Recognition of a VapC family toxin from Nitrospira by a helical minibinder

The site on this toxin posed a mixed chemical problem. Its helices presented aromatic and aliphatic groups, which favor burial, beside charged groups, which need water or a complementary partner. An 84-residue minibinder had to accommodate both.

Target sequence: MTGLDTKVLVRYLVQDAPAKSKAATQLIEKQCSQENPGFLNHLVLCETLWILEGCYRQTKETLVKTIEHVLRVAQLRVEDPQLVWQALDDYRKSRADFADHLLSRMNGGHDCTTTVTFDRDAGKSPGFSLLQ

Starting binder sequence: MKKDIEKYAKRFQNVLEFAFEYAKDLKEQLKETSKSSEEYSELLEQYKQSKKFLKSLLKNYEKFFDDDFIDKKLVKEIKKFLNN

Structure prediction before any mutation:
Amino acid sequence: MTGLDTKVLVRYLVQDAPAKSKAATQLIEKQCSQENPGFLNHLVLCETLWILEGCYRQTKETLVKTIEHVLRVAQLRVEDPQLVWQALDDYRKSRADFADHLLSRMNGGHDCTTTVTFDRDAGKSPGFSLLQ
Amino acid sequence: MKKDIEKYAKRFQNVLEFAFEYAKDLKEQLKETSKSSEEYSELLEQYKQSKKFLKSLLKNYEKFFDDDFIDKKLVKEIKKFLNN
Repeated sequence: MTGLDTKVLVRYLVQDAPAKSKAATQLIEKQCSQENPGFLNHLVLCETLWILEGCYRQTKETLVKTIEHVLRVAQLRVEDPQLVWQALDDYRKSRADFADHLLSRMNGGHDCTTTVTFDRDAGKSPGFSLLQ
Repeated sequence: MKKDIEKYAKRFQNVLEFAFEYAKDLKEQLKETSKSSEEYSELLEQYKQSKKFLKSLLKNYEKFFDDDFIDKKLVKEIKKFLNN
């Protein structure tokens, strides 16, 4: 497996830098396969969404569709994809960021009954408790 | 602990570098676009927003990490860019 960094994934998804986007596409679509995939960890996913929202001003609806797409690409493997699907579903229903929901789901996998937060938006979501 | 802080600072720096390159690219596109076109108005708004995001990232980068973990040359370049 080949680990993919944030910039590689962004160039593949957005296709806005001709040379770099072509190189990212060739890597993912020609060199990666279902048997030898490109690997994406949780840090890369969160950084990618941060860039897509901050630089490219993508809406929440588009960010959701982008993660769904990434999870379905045969040449890509996402770290613990069940947690990512669960966090994505939480994200759809909430004003909190995707990374907050991924944090909560990761903690739940370690037998945490709740995740305590100062963040008012996250604190309204199932799996969190607001600390005031 | 010190090694872990360097890793997180580097991850933040990667996002900061991307946002900087993105803003620079939009500035070059504006130079090549007619000011009377509808495309110029859209590019100008994208450029303004890209600088706003870059400013926010830079502020947090300098706030969250000690000088030992910050790429001071990068910070100087971004500040120079934002002042132009």

All structures were models, and all effects on binding were predicted from those modelled interfaces rather than measured. Each trial altered the best design so far, called the reference. Substituted residues always belong to the binder, and their contact partners to the target.

1. The first trial put tyrosine in place of Phe12, which lay against target Trp50, glutamate in place of Asp25, which had no steady contact, and asparagine in place of Gln49, which touched Arg57. The variant was predicted to outperform the starting design and became the reference. Tyr12 stayed on Trp50, while Asn49 lost contact. Glu25 formed salt bridges with target Arg11 and Lys20 despite nearby Asp16, probably thanks to its longer reach.

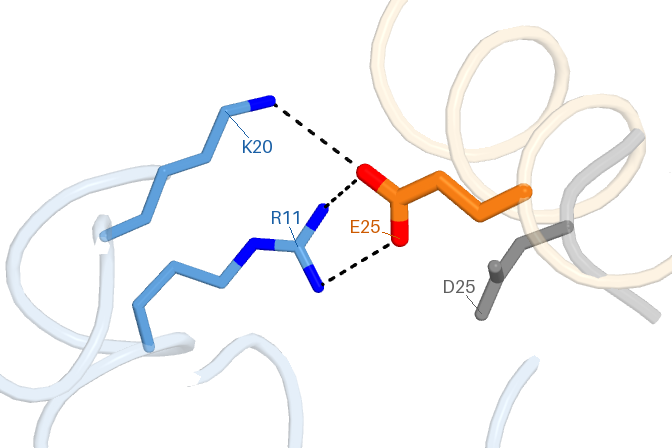
Glutamate in place of Asp25 beside target Arg11 and Lys20, with the old side chain gray, the new one orange and target residues blue. Throughout, dashed lines are the polar contacts of just the one model drawn; the text goes by what most predictions agree on, which may be fewer bonds.

2. Glutamate was put in place of Tyr8 and aspartate in place of Glu45; neither original steadily touched the target. Carrying both, the binder was predicted to bind better and became the reference. Glu8 made no contact, but Asp45 paired with target Arg57. Binder Asn49 also reached Arg57 and hydrogen-bonded to the Gly54 backbone. These gains plausibly outweighed a lost salt bridge between binder Glu17 and target Lys7.

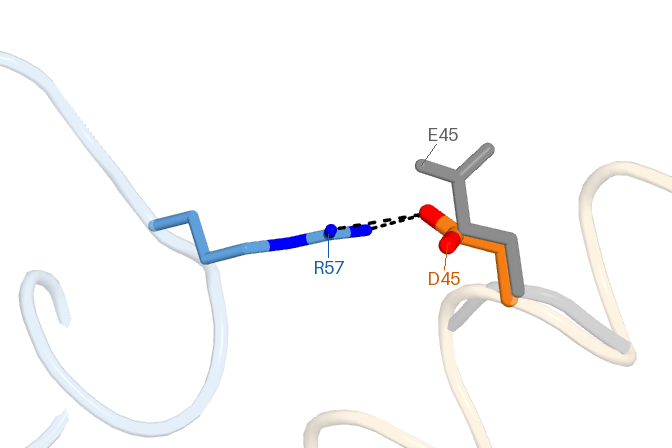
Aspartate in place of Glu45, with target Arg57.

3. Lysine in place of binder Arg11, which rested on target Glu47, accompanied aspartate in place of Glu25, the partner of target Arg11 and Lys20. The binder bearing them was expected to stick less well than the reference. Lys11 spread across Leu43, Glu47 and Trp50, but Asp25 lost its salt bridges, apparently too short to sustain them.

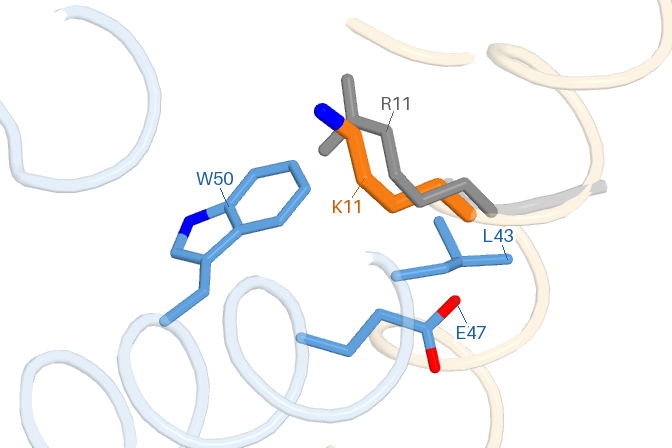
Lysine in place of binder Arg11, with target Leu43, Glu47 and Trp50.

4. Valine was put in place of Ala19, which grazed target Cys55, and proline in place of Asp45, the partner of Arg57. Predicted binding was much weaker. Val19 met Cys55, but binder Phe18 lost it. Pro45 gave up the salt bridge and, lacking a backbone amide hydrogen, may have disturbed the second helix.

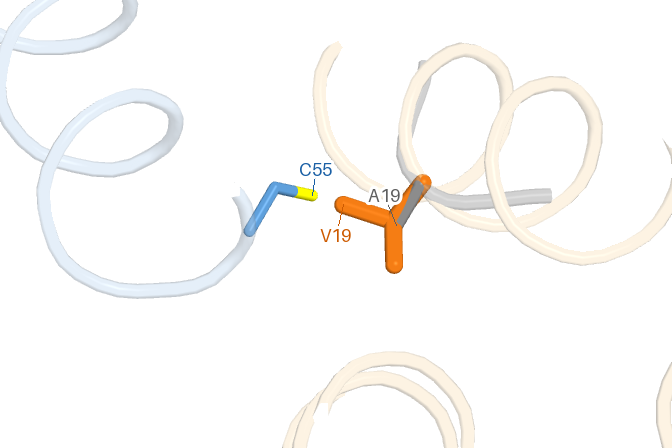
Valine in place of Ala19, with target Cys55.

5. Isoleucine in place of binder Arg11, which lay on Glu47, came with threonine in place of Glu25, which bridged target Arg11 and Lys20. If tested, the pair was expected to come out level with the reference, which was retained. Ile11 covered Leu43, Glu47 and Trp50, while Thr25 had no steady partner. Added nonpolar contact perhaps offset the lost ion pairs.

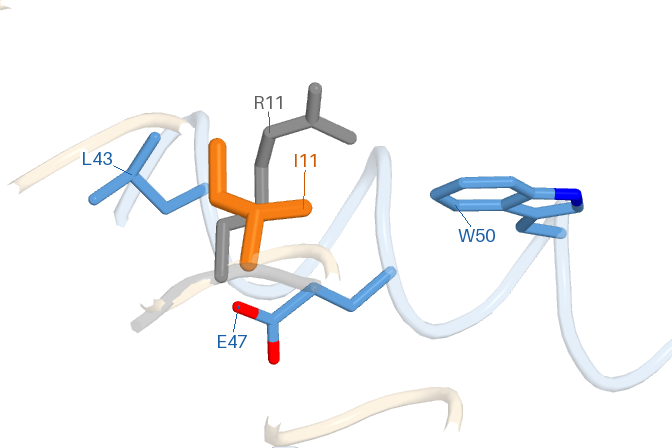
Isoleucine in place of binder Arg11, with target Leu43, Glu47 and Trp50.

6. This trial put leucine in place of Glu25 and serine in place of Asp45, both salt-bridge formers, and asparagine in place of Phe53, which covered target Trp50, Gly54 and Cys55. Together they appeared to disfavor predicted binding strongly. No reliable complex emerged, perhaps because charge pairing and aromatic packing were withdrawn at once.

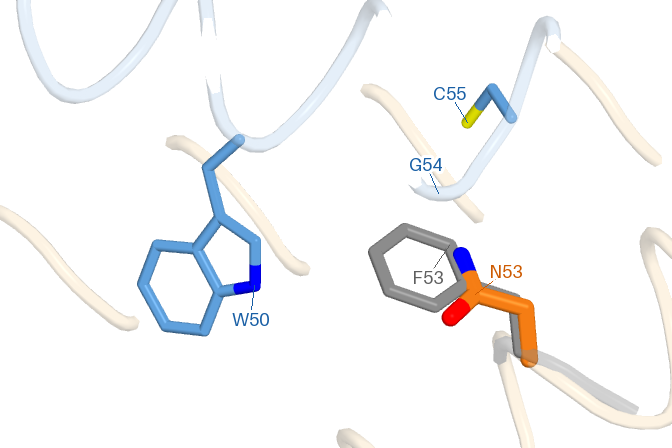
Asparagine in place of Phe53, overlaid on the reference pose, with target Trp50, Gly54 and Cys55.

7. Arginine was put in place of Phe18, which nestled among target Lys7, Val10, Arg11, Ile51, Cys55 and Tyr56, and isoleucine in place of Leu57, which touched Trp50. The variant was predicted to underperform the reference by far, and its placement was uncertain. A cation would be expected to suit a largely nonpolar pocket with basic edges poorly.

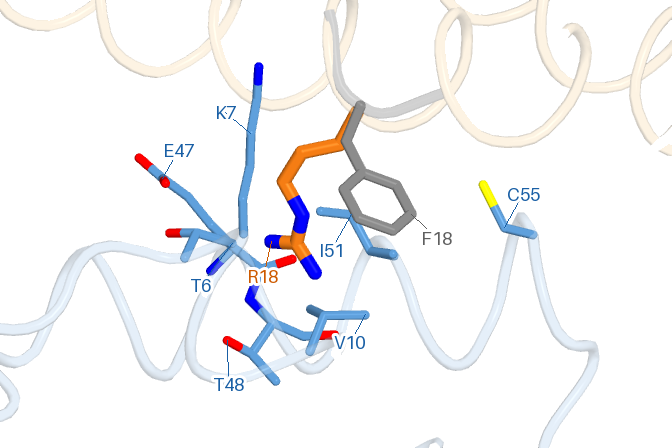
Arginine in place of Phe18, overlaid on the reference pose, with target Lys7, Val10, Ile51, Cys55 and neighbors.

8. Lysine in place of binder Arg11, which touched Glu47, was joined by changes at positions without steady contacts: lysine in place of Gln13, aspartate in place of Lys59 and proline in place of Asp67. Carrying these, the binder was predicted to bind worse. Lys11 touched Leu43 and Glu47, and the others remained off the target, so the contacts did not explain the decline.

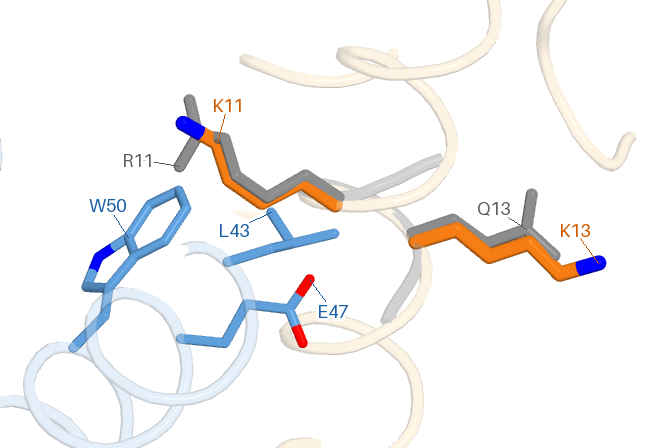
Lysines in place of binder Arg11 and Gln13, with target Leu43, Glu47 and Trp50.

9. Glutamate was put in place of the noncontacting Lys3, lysine in place of binder Arg11 (on Glu47), aspartate in place of Glu17 (grazing Lys7) and threonine in place of Ala19 (grazing Cys55). The binder bearing them was expected to stick better and became the reference. Lys11 lay across Leu43, Glu47 and Trp50, and Thr19 against Cys55. Asp17 paired with target Lys7, and binder Glu21 with target Arg11. Since Lys11 had also appeared in losing variants, these other contacts plausibly mattered.

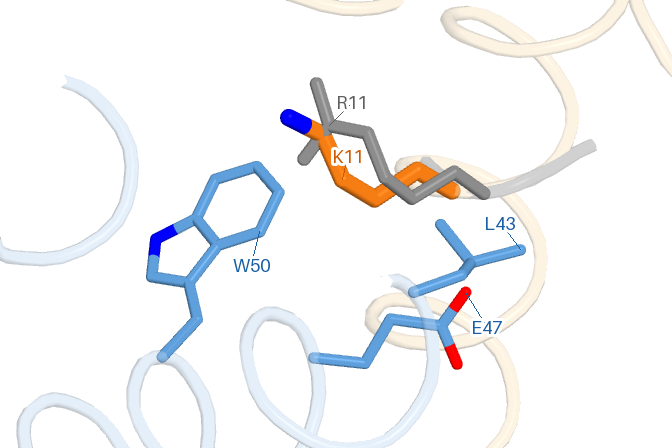
Lysine in place of binder Arg11, with target Leu43, Glu47 and Trp50.

10. Leucine was put in place of Tyr12, which touched Trp50, of Phe18, which filled the pocket by Ile51, and of Tyr22, which covered Cys55 and Tyr56. Computed binding was far weaker. Leu12 kept Trp50, but Leu18 reached only Thr6, Lys7 and Ile51, and Leu22 only Tyr56. Binder Lys11 also left Glu47 and Trp50. The smaller side chains probably could not replace the rings' broad faces.

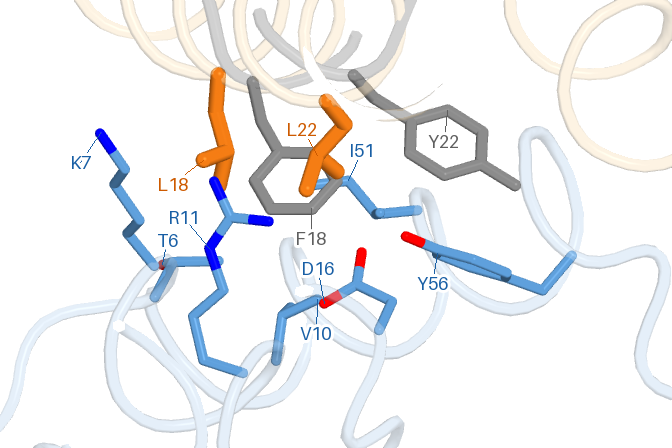
Leucines in place of Phe18 and Tyr22, with target Lys7, Val10, Ile51, Tyr56 and neighbors.

11. Threonine in place of Ile5 and methionine in place of Leu16, both noncontacting positions, accompanied aspartate in place of Asn14, which hydrogen-bonded to target Glu47. The variant was predicted to come out ahead and became the reference. Asp14 traded that bond for a close approach of like charges, normally a penalty. Binder Lys10 newly touched Leu43, but the contacts offered no clear explanation.

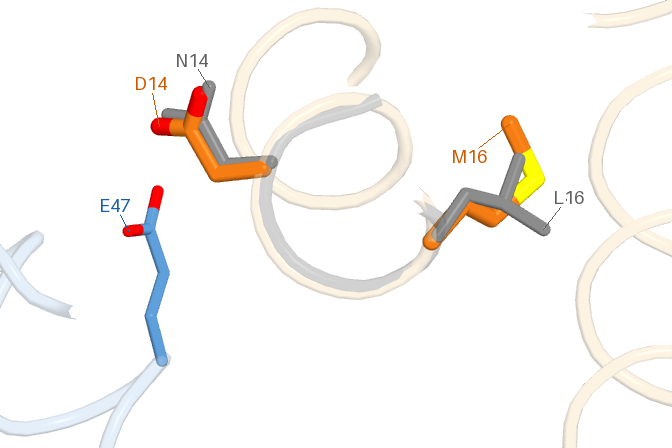
Aspartate in place of Asn14 and methionine in place of Leu16, with target Glu47.

12. Methionine was put in place of the pocket residue Phe18, histidine in place of Phe53 (on Trp50, Gly54 and Cys55) and valine in place of Leu57 (on Trp50). As a set, they appeared strongly unfavorable to modelled binding. The complex could not be modelled with confidence, possibly because nonpolar packing was reduced on both binder helices.

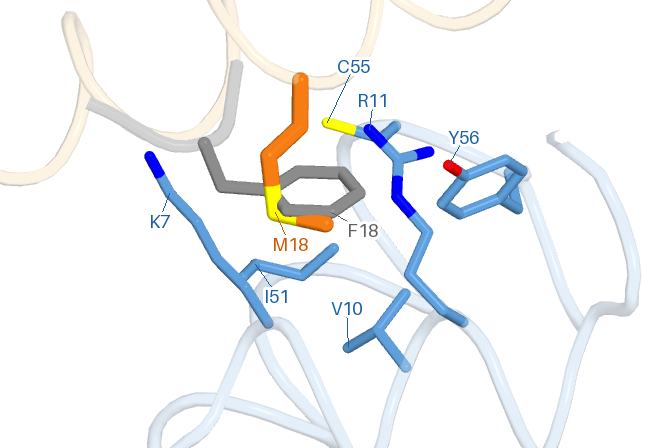
Methionine in place of Phe18, with target Lys7, Val10, Arg11, Ile51, Cys55 and Tyr56.

13. This trial put tyrosine in place of the pocket's Phe18, histidine in place of the salt-bridging Glu25, lysine in place of Gln46 (grazing Arg57) and isoleucine in place of Phe53 (on Trp50, Gly54 and Cys55). The variant was predicted to fall far short of the reference and had no dependable binding geometry. Losing a ring and an acid, while adding a cation near Arg57, may each have contributed.

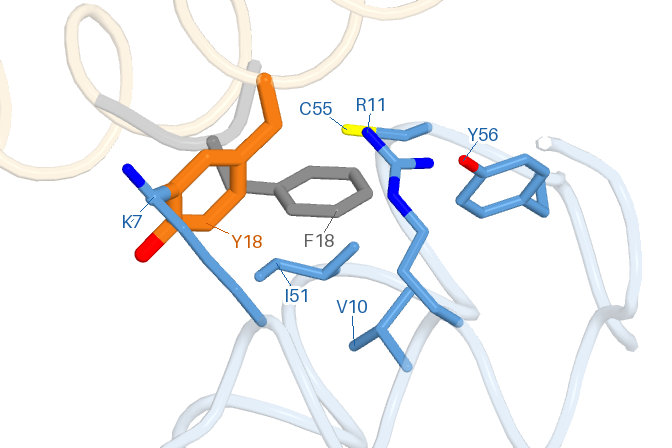
Tyrosine in place of Phe18, with target Lys7, Val10, Arg11, Ile51, Cys55 and Tyr56.

14. Arginine was put in place of the noncontacting Lys2 and of binder Lys7, which grazed Leu43, and tyrosine in place of Phe53, which covered Trp50, Gly54 and Cys55. Carrying these, the binder was predicted to bind worse. Neither arginine engaged the target. Tyr53 hydrogen-bonded to the Trp50 backbone but stopped packing against that residue, probably a poor exchange.

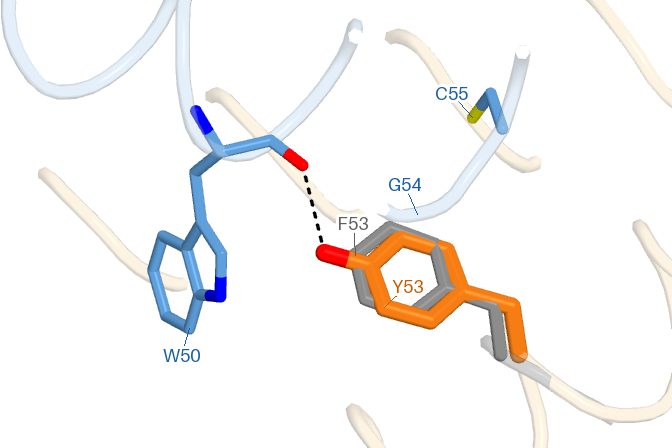
Tyrosine in place of Phe53, with target Trp50, Gly54 and Cys55.

15. Arginine was put in place of Lys11 (on Leu43, Glu47 and Trp50) and of Asn49 (touching Arg57 and bonded to the Gly54 and Cys55 backbone), phenylalanine in place of Tyr22 (on Cys55 and Tyr56) and leucine in place of Phe53 (on Trp50, Gly54 and Cys55). This binder was expected to stick far less well. Positions 11 and 22 kept their partners, but Leu53 lost Trp50. Arg49 forfeited the hydrogen bonds and probably repelled target Arg57, whose salt bridge with Asp45 disappeared.

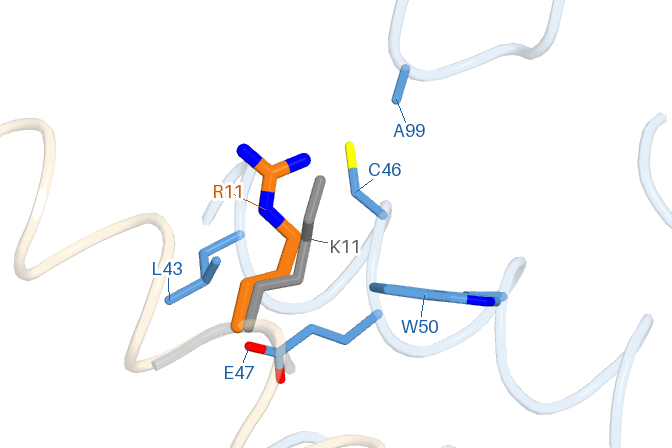
Arginine in place of Lys11, with target Leu43, Glu47, Trp50 and neighbors.

16. Serine in place of the noncontacting Met1 came with arginine in place of Tyr22, which covered Cys55 and Tyr56, and aspartate in place of the salt-bridging Glu25. Predicted binding was weaker. Arg22 paired with target Asp16 and hydrogen-bonded to Tyr56 and the Cys55 backbone, but no longer packed against Cys55. Asp25 merely brushed target Arg11, again suggesting insufficient reach.

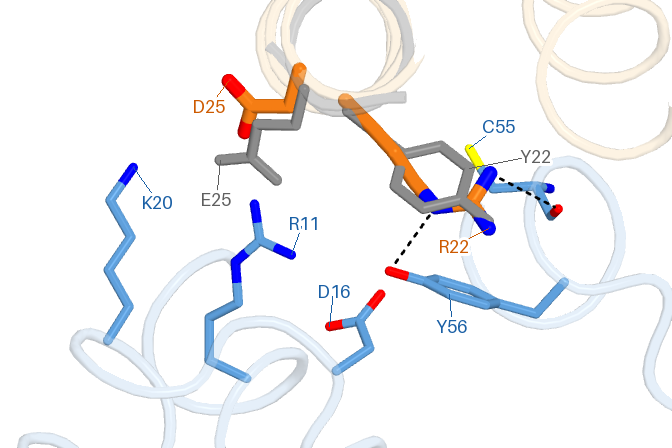
Arginine in place of Tyr22 and aspartate in place of Glu25, with target Arg11, Asp16, Lys20, Cys55 and Tyr56.

17. Tyrosine was put in place of the pocket's Phe18, glutamine in place of the salt-bridging Glu25 and histidine in place of Phe53, which lay on Trp50, Gly54 and Cys55. If tested, the variant was expected to come out behind. Tyr18 hydrogen-bonded to target Arg11 and Tyr56 but lost Cys55, Gln25 exchanged salt bridges for hydrogen bonds, and His53 touched only Gly54. The polar gains apparently did not repay the losses.

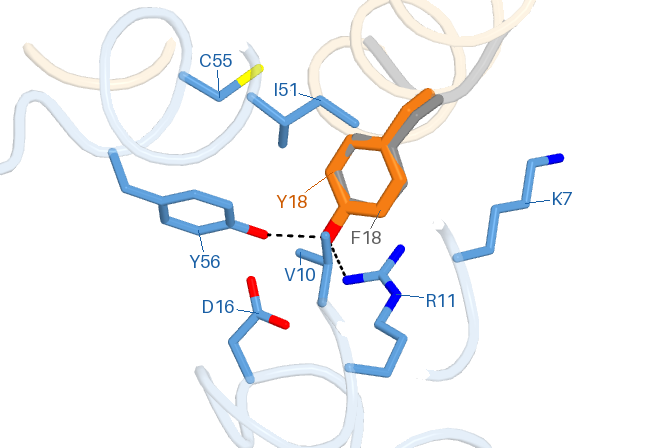
Tyrosine in place of Phe18, with target Arg11, Ile51, Cys55, Tyr56 and neighbors.

18. Glycine in place of Glu21, which paired with target Lys7, Arg11 and Lys20, accompanied tyrosine in place of Phe53, which covered Trp50, Gly54 and Cys55. Together they appeared to disfavor computed binding. Tyr53 again exchanged packing on Trp50 for a backbone hydrogen bond. Gly21 abandoned the salt bridges and may have loosened the first helix.

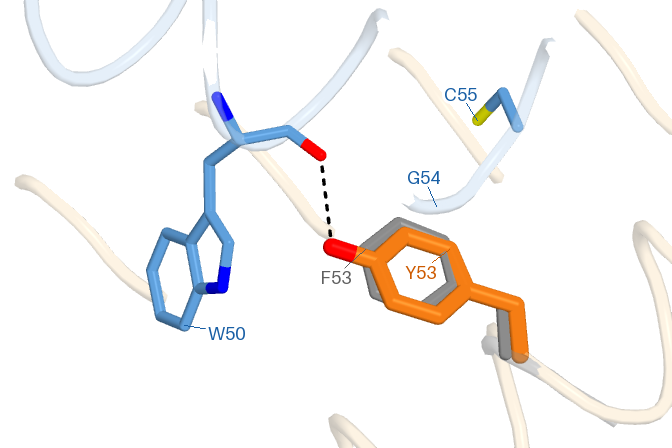
Tyrosine in place of Phe53, with target Trp50, Gly54 and Cys55.

19. Tyrosine was put in place of the pocket's Phe18 and of Gln46, which grazed Arg57, and lysine in place of Phe53, which rested on Trp50, Gly54 and Cys55. The variant was predicted to underperform the reference greatly, and no trustworthy pose resulted. Tyr18 had allowed a pose in trial 17, so suspicion fell mainly on placing a charge against the Trp50 patch.

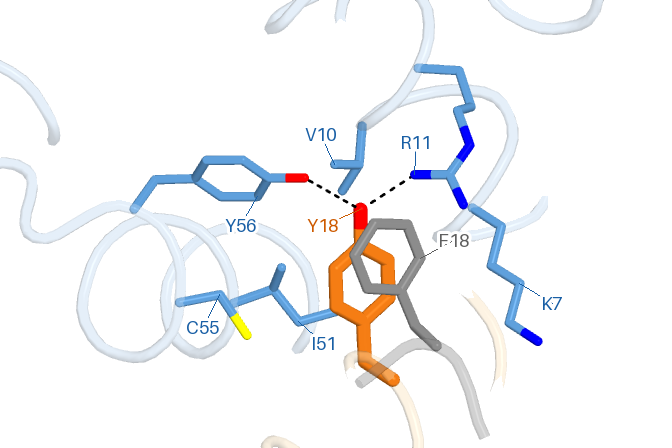
Tyrosine in place of Phe18, with target Lys7, Val10, Arg11, Ile51, Cys55 and Tyr56.

The best design was that of trial 11, which also carried the substitutions of trials 1, 2 and 9. Its interface was modelled confidently, and it was predicted to bind far better than the starting design.

Final binder sequence: MKEDTEKEAKKYQDVMDFTFEYAKELKEQLKETSKSSEEYSELLDQYKNSKKFLKSLLKNYEKFFDDDFIDKKLVKEIKKFLNN

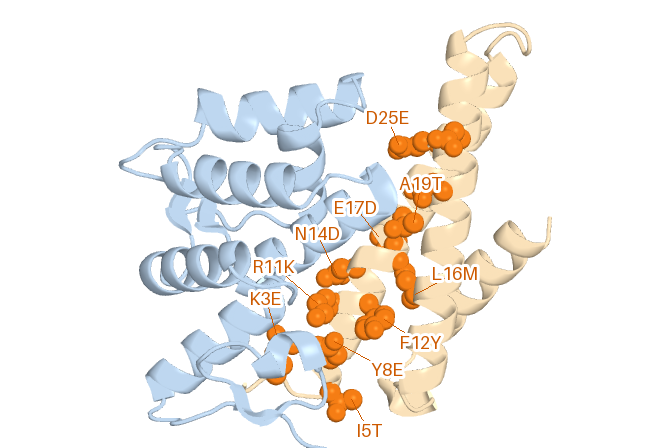
The final complex, with the target pale blue, the binder pale orange and side chains differing from the start as orange spheres.

The predictions favored an aromatic center edged with acids, although no substitution was tested alone. On the binder, Phe18 filled the pocket around target Val10, Ile51 and Tyr56, Tyr22 covered Cys55 and Tyr56, and Phe53 joined Lys11, Tyr12, Val15 and Leu57 around target Trp50. At the edges, binder Asp17, Glu21 and Glu25 met the target's cluster of Lys7, Arg11 and Lys20, with glutamate apparently reaching better than aspartate at position 25. Binder Asp45 paired with target Arg57, while the small, neutral Asn49 bonded to the nearby backbone.

Every variant that replaced Phe18, Tyr22 or Phe53 was predicted to bind worse, even when it gained hydrogen bonds. The predictions thus favored keeping those rings, and avoiding cations near the target's basic residues and proline or glycine at helical contact positions.